Redesigning a minibinder for acyl-coenzyme A thioesterase 13

The target is acyl-coenzyme A thioesterase 13 from Pentapetalae, an enzyme of the family that splits fatty acyl-CoA into free fatty acid and coenzyme A. The sequence used here may be one domain of it.

Target sequence: MHGLRVELIETNRVVCSFKVTPRLLNEGNYLHSGAVATFLDMVSSAAIYTAGGTFVGTSVEINISFMDAAYADEDIEIEAKALHVGKAVAVLSVEFRKKSTGKIIAQGRHTKYLPLPSKM

The starting binder is a minibinder of 68 residues.

Starting design: MKIIITEKPNGPVGTLTIRFIDDNENVLDLLFRVLDKFPYYSDGEIIDLDDKKYKIKRNSDDELIIEQ

Predicted starting complex, target first:
Amino acid sequence: MHGLRVELIETNRVVCSFKVTPRLLNEGNYLHSGAVATFLDMVSSAAIYTAGGTFVGTSVEINISFMDAAYADEDIEIEAKALHVGKAVAVLSVEFRKKSTGKIIAQGRHTKYLPLPSKM
Amino acid sequence: MKIIITEKPNGPVGTLTIRFIDDNENVLDLLFRVLDKFPYYSDGEIIDLDDKKYKIKRNSDDELIIEQ
Repeated sequence: MHGLRVELIETNRVVCSFKVTPRLLNEGNYLHSGAVATFLDMVSSAAIYTAGGTFVGTSVEINISFMDAAYADEDIEIEAKALHVGKAVAVLSVEFRKKSTGKIIAQGRHTKYLPLPSKM
Repeated sequence: MKIIITEKPNGPVGTLTIRFIDDNENVLDLLFRVLDKFPYYSDGEIIDLDDKKYKIKRNSDDELIIEQ
């Protein structure tokens, strides 16, 4: 389904990339919003572990601004940053860029609820 | 389970907001499927995925609610 490649893992930051294949295109022949949302969730959730998280939690909200089209055969870079990983809430930022030019395709936020520690 | 999706495209630019109400786990395949065909889902439509049924409520051209 995804063909996602990990490029970099460091504290509070994950960078992945993928090639836009035909099945990721919408009827207008550019990368569809469902693919962006899915990749955003996957990559930003991984960033929680780089901040010392033990569970990926459950999503509260995903918000994405789309700024440009990505077309078939383009390589796209996804950078996720853990902006805050607290006791109850994690906030991640994600940016999609064309790898060849650095041009931003989309930027988003992912807010997650983290489970409580232990229960009696 | 309840998910509210608001998508406001203007060609390849625009905004998308997904709000998750209650505990929603393992919904990535559902979201991919719904967003792939977002403008084509009708109010009252049923999605059958992984032995679960999800009901679509369409509030407007820009807003869907998914409930289980």

The site on the target combines helix residues (R23, L24, S33 to A35, A37, T38, D41, M42), a strand from T58 to F66, and loop residues such as E27, Y30, H32 and M67 to A69. The binder's second strand pairs backbone to backbone with the target strand: G14 with F66, L16 with I64, I18 with I62, F20 with V60. Its first helix sets L28, F32, L35, D36 and Y40 against the target's helices and nearby loops. Every structure and every verdict below is a computer prediction, not a laboratory measurement.

Trial 1. Problem: What follows from P12I/F32K? In the parent, binder P12 lies against target Y30 and A69, while binder F32 covers target L24, H32, G34 and A35. Solution: The pair scores far below the parent, which stays in place. I12 keeps both neighbors and adds target D68, but K32 only grazes target G34. A likely reason is that a charged lysine cannot replace the broad aromatic surface of phenylalanine.

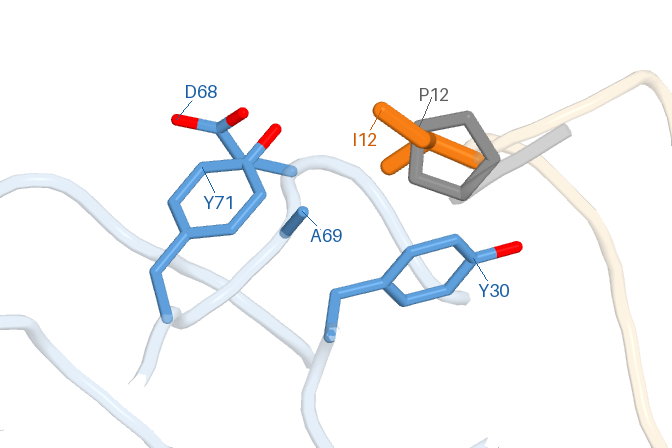
Close-up of P12I, with the old side chain gray, the new one orange and the target's Y30, D68, A69 and Y71 blue. Dashes in these pictures mark polar contacts in a single prediction; the text counts only contacts that most of the models share.

Trial 2. Problem: How does I3V/P9K/I21L/E25S fare, when none of the four original residues has a lasting contact with the target? Solution: It comes out behind in the prediction, by a plain margin, and the parent is kept. K9 now touches target F66, yet contacts disappear elsewhere: binder V13 leaves F66, F32 leaves L24 and Y40 leaves E27. Perhaps these losses outweigh the gain, though the replacements cannot be judged singly.

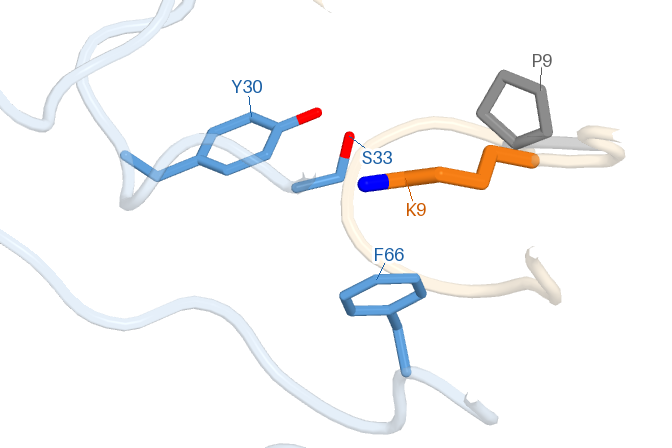
Close-up of P9K beside the target's Y30, S33 and F66.

Trial 3. Problem: Can larger side chains serve at two strand-side positions, as in G11L/L16W? Binder G11 gives a backbone H-bond to target Y30; binder L16 pairs with I64 through its backbone and rests on I64 and F66. Solution: Binding is predicted to weaken greatly, so the parent remains. L11 loses the H-bond to Y30. W16 keeps its backbone pairing and reaches target S33, but its side chain no longer rests on I64. Tryptophan may simply be too bulky here.

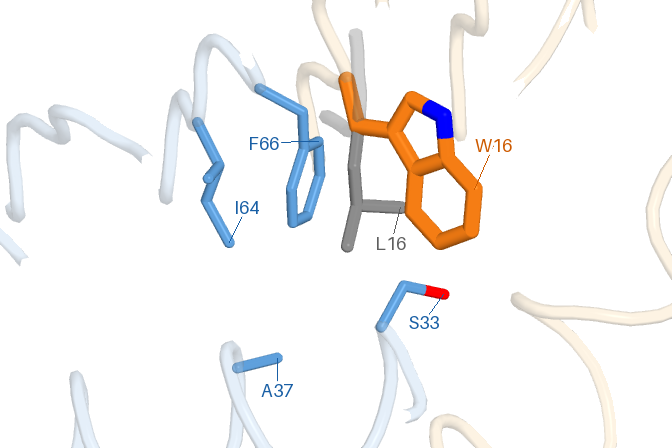
Close-up of L16W with the target's S33, A37, I64 and F66.

Trial 4. Problem: What does G14A/L35P change? Binder G14 pairs backbone to backbone with target F66, and binder L35, on the helix, touches target G34. Solution: The variant falls far behind, and the parent carries on. A14 keeps the pairing and adds side-chain contact with F66, whereas P35 trades G34 for target H32. Proline is known to disturb helices, which probably counts against it, but the two replacements are not separated.

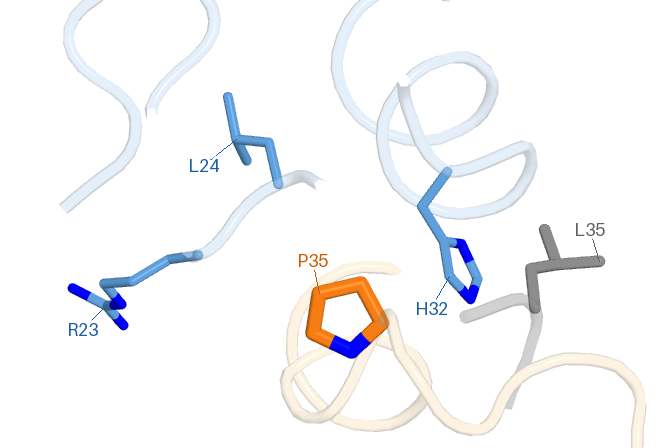
Close-up of L35P, the old binder laid onto the new pose, with the target's R23, L24 and H32.

Trial 5. Problem: Is G11M/F20R tolerated? Binder G11 makes the backbone H-bond to target Y30. Binder F20 lies on target S59, V60 and I62 and pairs with V60 through its backbone. Solution: Far below the parent is where this one scores, and the parent stays. M11 has lost its H-bond, and R20 retains only the backbone pairing. Arginine's charge seems a poor match for a place where phenylalanine met V60 and I62.

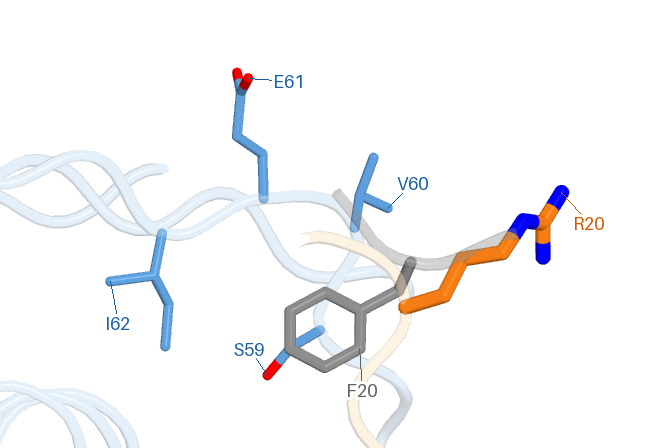
Close-up of F20R with the target's S59, V60, E61 and I62.

Trial 6. Problem: What happens with L16I/F20Q/D23S/F32W? The parent's L16 touches I64 and F66, F20 covers S59, V60 and I62, and F32 covers L24, H32, G34 and A35, all on the target; binder D23 has no lasting contact. Solution: Predicted binding drops sharply, leaving the parent unchanged. I16 keeps its pairing but touches only F66, Q20 keeps only its backbone pairing, and W32 loses H32. S23 does gain a backbone H-bond to target T58. The polar Q20 probably gives up useful nonpolar contact, though four replacements share the result.

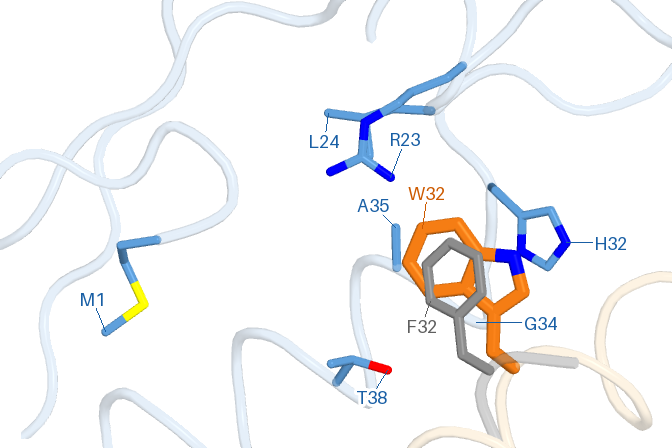
Close-up of F32W with the target's M1, R23, L24, H32, G34, A35 and T38.

Trial 7. Problem: How does L16R/F32L behave? It alters two nonpolar anchors, binder L16 on target I64 and F66, and binder F32 on target L24, H32, G34 and A35. Solution: It scores far below the parent, which is retained. The model no longer settles on a reliable arrangement of the two proteins, so there are no contacts to interpret. One plausible cause is arginine's charge in a place that had held leucine against I64 and F66.

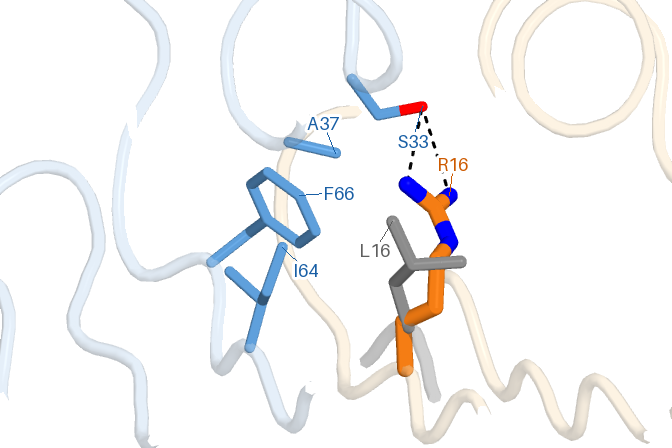
Close-up of L16R with the target's S33, A37, I64 and F66.

Trial 8. Problem: Do two polar contacts matter, as tested by E7D/Y40F? Binder E7 has an H-bond to target S33, and binder Y40 both rests on target E27 and has an H-bond to it. Solution: The prediction hardly moves, and the parent is kept. D7 and F40 each lose their lasting contacts, while binder D36 gains an H-bond to target H32. That gain may offset part of the loss; in the model, neither original H-bond looks indispensable.

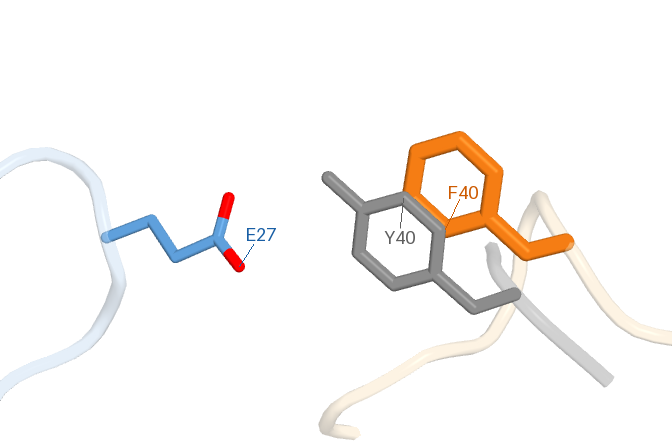
Close-up of Y40F with the target's E27.

Trial 9. Problem: What does E7L/D23Q do? Binder E7 holds target S33 by an H-bond, and binder D23 has no lasting contact. Solution: This variant comes out ahead in the prediction and becomes the new parent. L7 touches S33 only lightly, but Q23 lies against target T58 and S59 and its side chain makes an H-bond to the backbone of S59. Glutamine's longer, uncharged side chain probably helps it reach these residues, although the pair was never split.

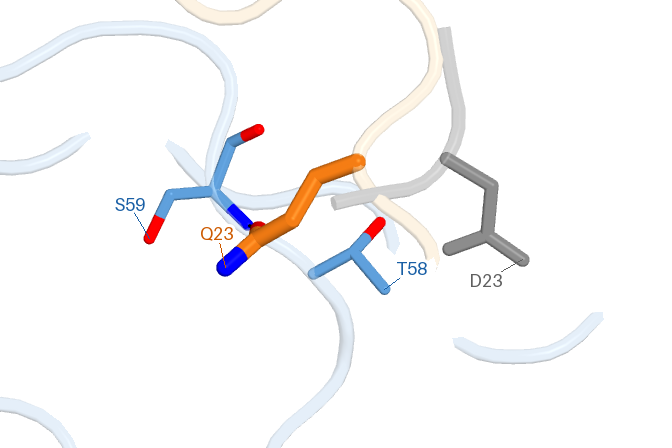
Close-up of D23Q with the target's T58 and S59.

Trial 10. Problem: With L7 and Q23 now in the parent, how does L16F/I18L perform? Binder L16 pairs with target I64 and touches I64 and F66; binder I18 pairs with target I62. Solution: It is predicted to weaken binding by a large margin, so the parent is unchanged. This happens despite new contacts: F16 adds target S33 and A37, and L18 adds side-chain contact with I62. Q23 loses its hold on S59, and Y40 its H-bond to E27. These contacts do not clearly explain so large a drop.

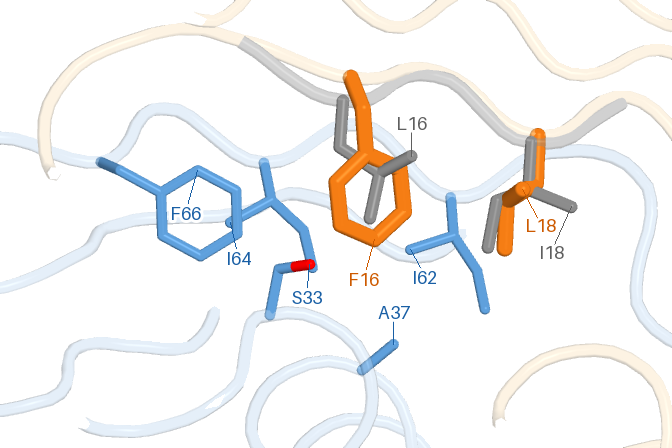
Close-up of L16F/I18L with the target's S33, A37, I62, I64 and F66.

Trial 11. Problem: What is the effect of L7Y/P12Y/F32S/L35K? On the target, the parent's L7 grazes S33, P12 meets Y30 and A69, F32 covers M1, L24, H32, G34 and A35, and L35 touches G34. Solution: The result lands far behind the parent, which stays. Y7 gains an H-bond to S33, Y12 adds D68 and K35 adds an H-bond to T38, but S32 has no lasting contact. Serine is small and polar, so the loss of phenylalanine's surface is a likely contributor.

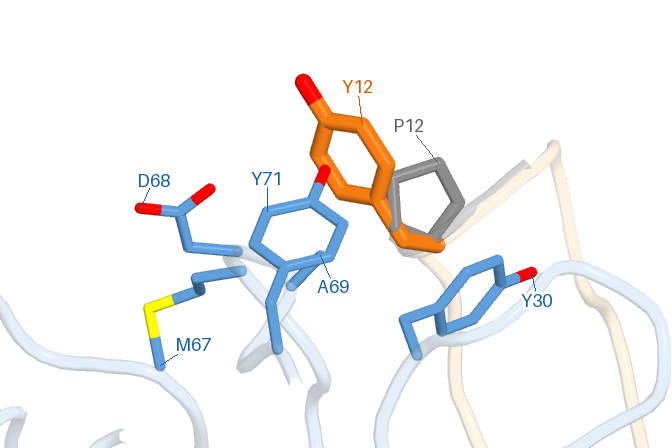
Close-up of P12Y with the target's Y30, M67, D68, A69 and Y71.

Trial 12. Problem: Does L7M/L16N/F20L/L28Q hold the interface together? L7 only grazes target S33, L16 rests on I64 and F66, F20 covers S59, V60 and I62, and L28 touches D41. Solution: Scoring far below, it leaves the parent in place. The model finds no dependable placement for the binder, and so no contacts can be read. Two of the replacements, L16N and L28Q, put polar side chains where leucines had been, which may help explain the failure.

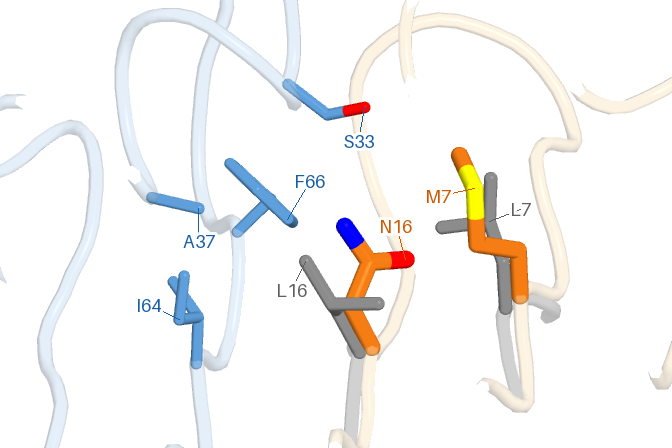
Close-up of L16N/L7M with the target's S33, A37, I64 and F66.

Trial 13. Problem: What comes of P12R/T17S/F20I/K37I? Binder P12 meets target Y30 and A69; T17 touches E61 and has an H-bond to N63; F20 covers S59, V60 and I62; K37 only skims E27. Solution: A large predicted loss follows, and the parent is kept. R12 holds its neighbors and gains an H-bond to target Y71. S17 keeps N63 but not E61, I20 touches only S59 besides its backbone pairing, and I37 has no lasting contact. The smaller, non-aromatic side chain at position 20 may cover too little.

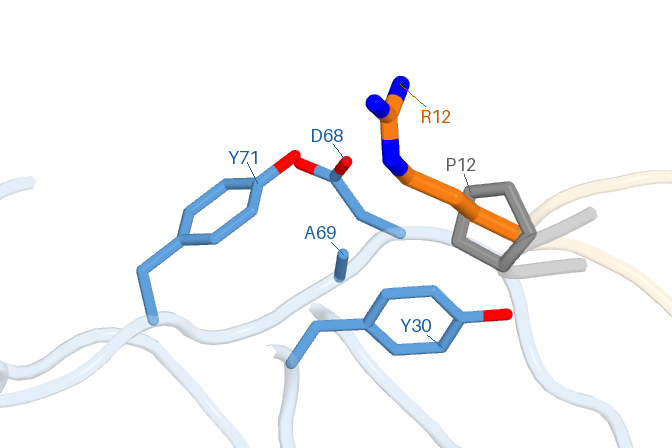
Close-up of P12R with the target's Y30, D68, A69 and Y71.

Trial 14. Problem: How does P9K/V13I/R19K/N26D compare? Binder V13 rests on target F66 and M67, and R19 on target E61, while P9 and N26 have no lasting contact. Solution: The variant scores above the parent and replaces it. K9 forms an H-bond to target S33 and touches F66, I13 keeps M67 but not F66, K19 stays on E61, and D26 remains without contact. L7 and L28 also gain neighbors. Lysine's long, polar side chain may help at position 9, but P9K came out behind in trial 2, in other company, so the credit is unsettled.

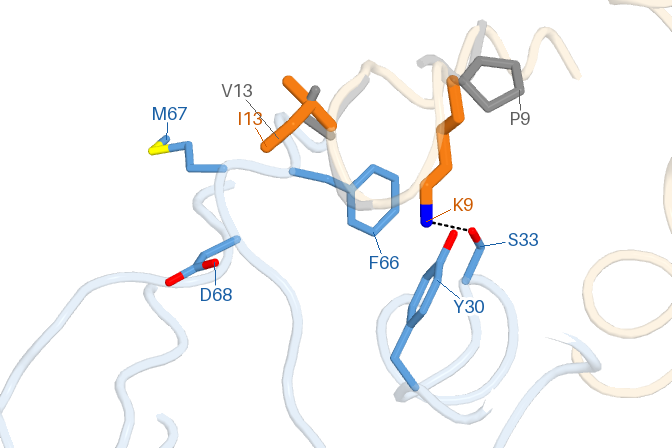
Close-up of V13I/P9K with the target's Y30, S33, F66, M67 and D68.

Trial 15. Problem: Starting now from the parent with K9, I13, K19 and D26, what does I18V/K19Y/F32Y/L35F do? I18 pairs with and touches target I62, K19 lies on E61, F32 covers L24, H32, G34 and A35, and L35 touches S33 and G34. Solution: It falls well short of the parent, which remains. Y19 gains an H-bond to E61, but Y32 loses L24 and H32, F35 swaps S33 for A37, and K9 loses its H-bond to S33. The added hydroxyl makes Y32 more polar than phenylalanine, possibly a drawback beside L24.

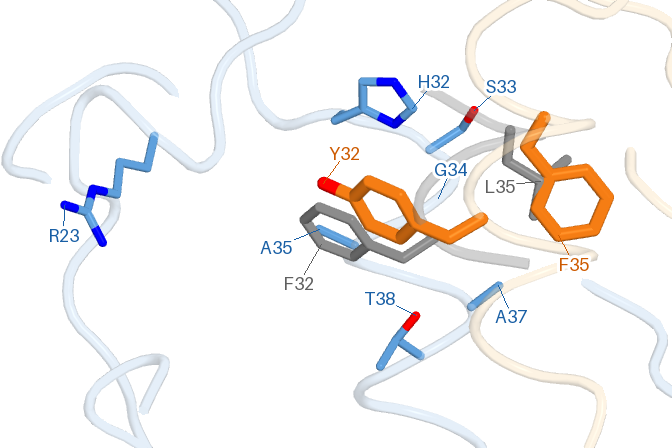
Close-up of F32Y/L35F with the target's R23, H32, S33, G34, A35, A37 and T38.

Trial 16. Problem: Is K19L/L35Q an acceptable exchange? Binder K19 rests on target E61, and binder L35 on target S33 and G34. Solution: Binding is predicted to weaken by a wide margin; the parent holds. L19 still touches E61, Q35 keeps only G34, and K9 again loses its H-bond to S33. Leucine cannot offer E61 the positive charge that lysine does, which may be part of the cost.

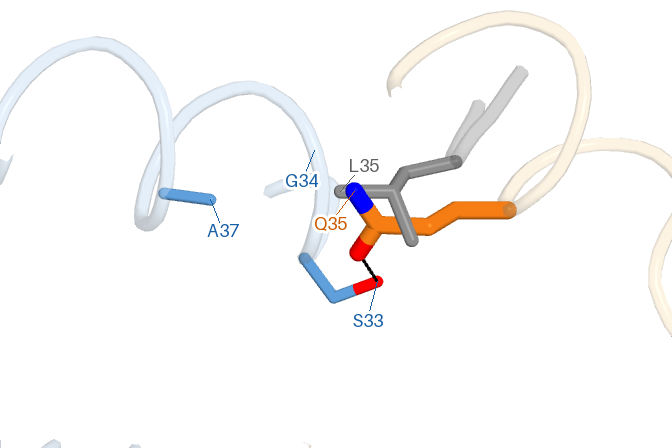
Close-up of L35Q with the target's S33, G34 and A37.

Trial 17. Problem: What results from L7R/F20L/Q23P/F32Y? L7 touches target S33, F20 covers S59, V60 and I62, Q23 meets T58 and has a side-chain H-bond to the backbone of S59, and F32 covers L24, H32, G34 and A35. Solution: The parent stays, because this variant comes out far behind. R7 only brushes S33, L20 loses I62, P23 keeps T58 but not the H-bond, and Y32 loses L24 and H32. Proline lacks the amide side chain that made the H-bond to S59, one probable loss among several.

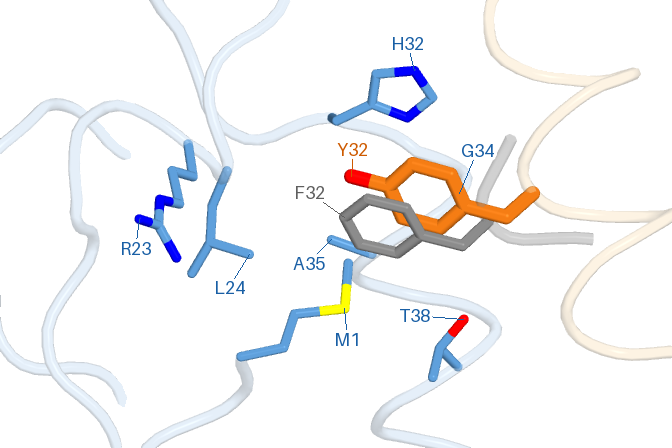
Close-up of F32Y with the target's M1, R23, L24, H32, G34, A35 and T38.

Trial 18. Problem: How does K19R/F20H/D36G/Y40H turn out? K19 rests on target E61, F20 on S59, V60 and I62, D36 on H32, and Y40 on E27, with an H-bond as well. Solution: It scores far below the parent, which is not replaced. R19 keeps E61, but H20 retains only its backbone pairing, and G36 and H40 are left with faint contact. Histidine is smaller and more polar than phenylalanine, a likely handicap beside V60 and I62.

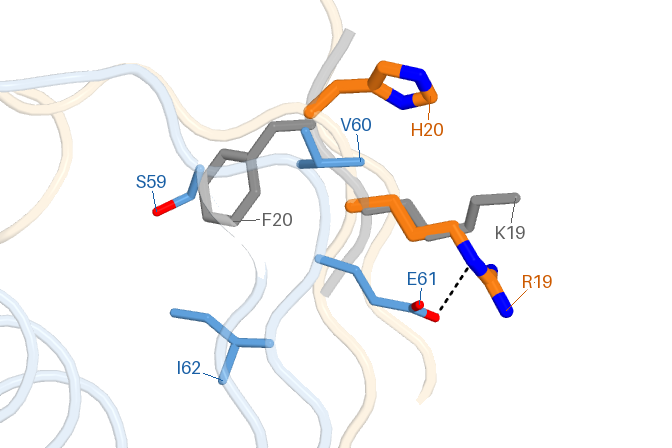
Close-up of F20H/K19R with the target's S59, V60, E61 and I62.

Trial 19. Problem: What does D22N/E67T change, when neither binder residue has a lasting contact with the target? Solution: The score is about level with the parent, which is kept. N22 and T67 also lack lasting contacts. Both replacements remove a negative charge, but away from the interface this appears to matter little.

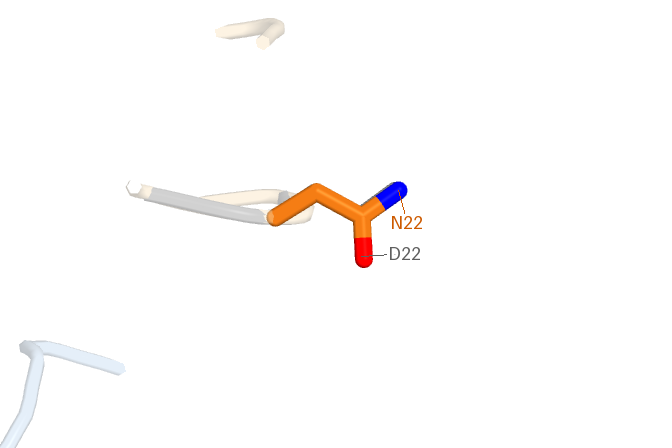
Close-up of D22N; no target residue is close enough to be drawn.

The best design overall is therefore the one from trial 14. It differs from the start by E7L, P9K, V13I, R19K, D23Q and N26D, and is predicted to bind better than the start.

Final design: MKIIITLKKNGPIGTLTIKFIDQNEDVLDLLFRVLDKFPYYSDGEIIDLDDKKYKIKRNSDDELIIEQ

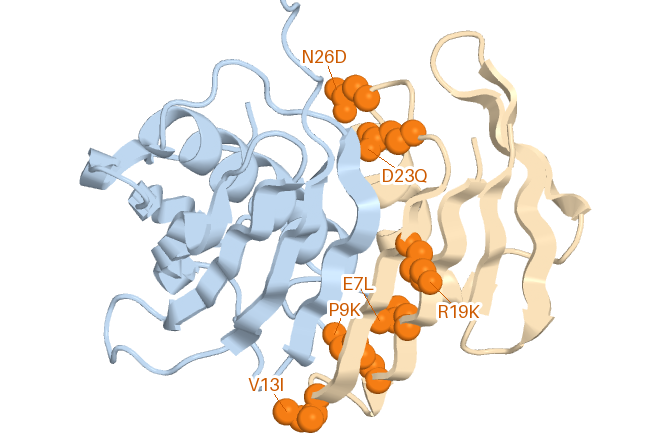
The whole final complex, target pale blue and binder pale orange, with the side chains that differ from the start as orange spheres.

What does this target want from a binder? The predictions favor a nonpolar core. Leucine at 16, against target I64 and F66, and phenylalanine at 20, against S59, V60 and I62, outscored every variant that changed them, as did phenylalanine at 32, near L24, H32, G34 and A35, and leucine at 35, near S33 and G34. Charged, polar and even other nonpolar side chains at these places all came with large losses, though always alongside other replacements, so no single position's share is known.

At the edges, polar side chains find a role. Glutamine at 23 can reach T58 and S59, lysine at 9 can reach S33 and F66, and lysine at 19 sits beside the acidic E61. Each arrived in a winning combination, so its own value is likely rather than shown. Position 7 accepted aspartate without real change and leucine in a gain, while tyrosine, methionine and arginine appeared only in variants that lost.

The predictions advise against replacing G11, whose backbone H-bond to Y30 vanished with both larger residues tried, and against proline at 35 in the helix. They also counsel caution about counting contacts: L16F gained several and still fell far behind. Whether any of these designs binds in reality remains to be tested.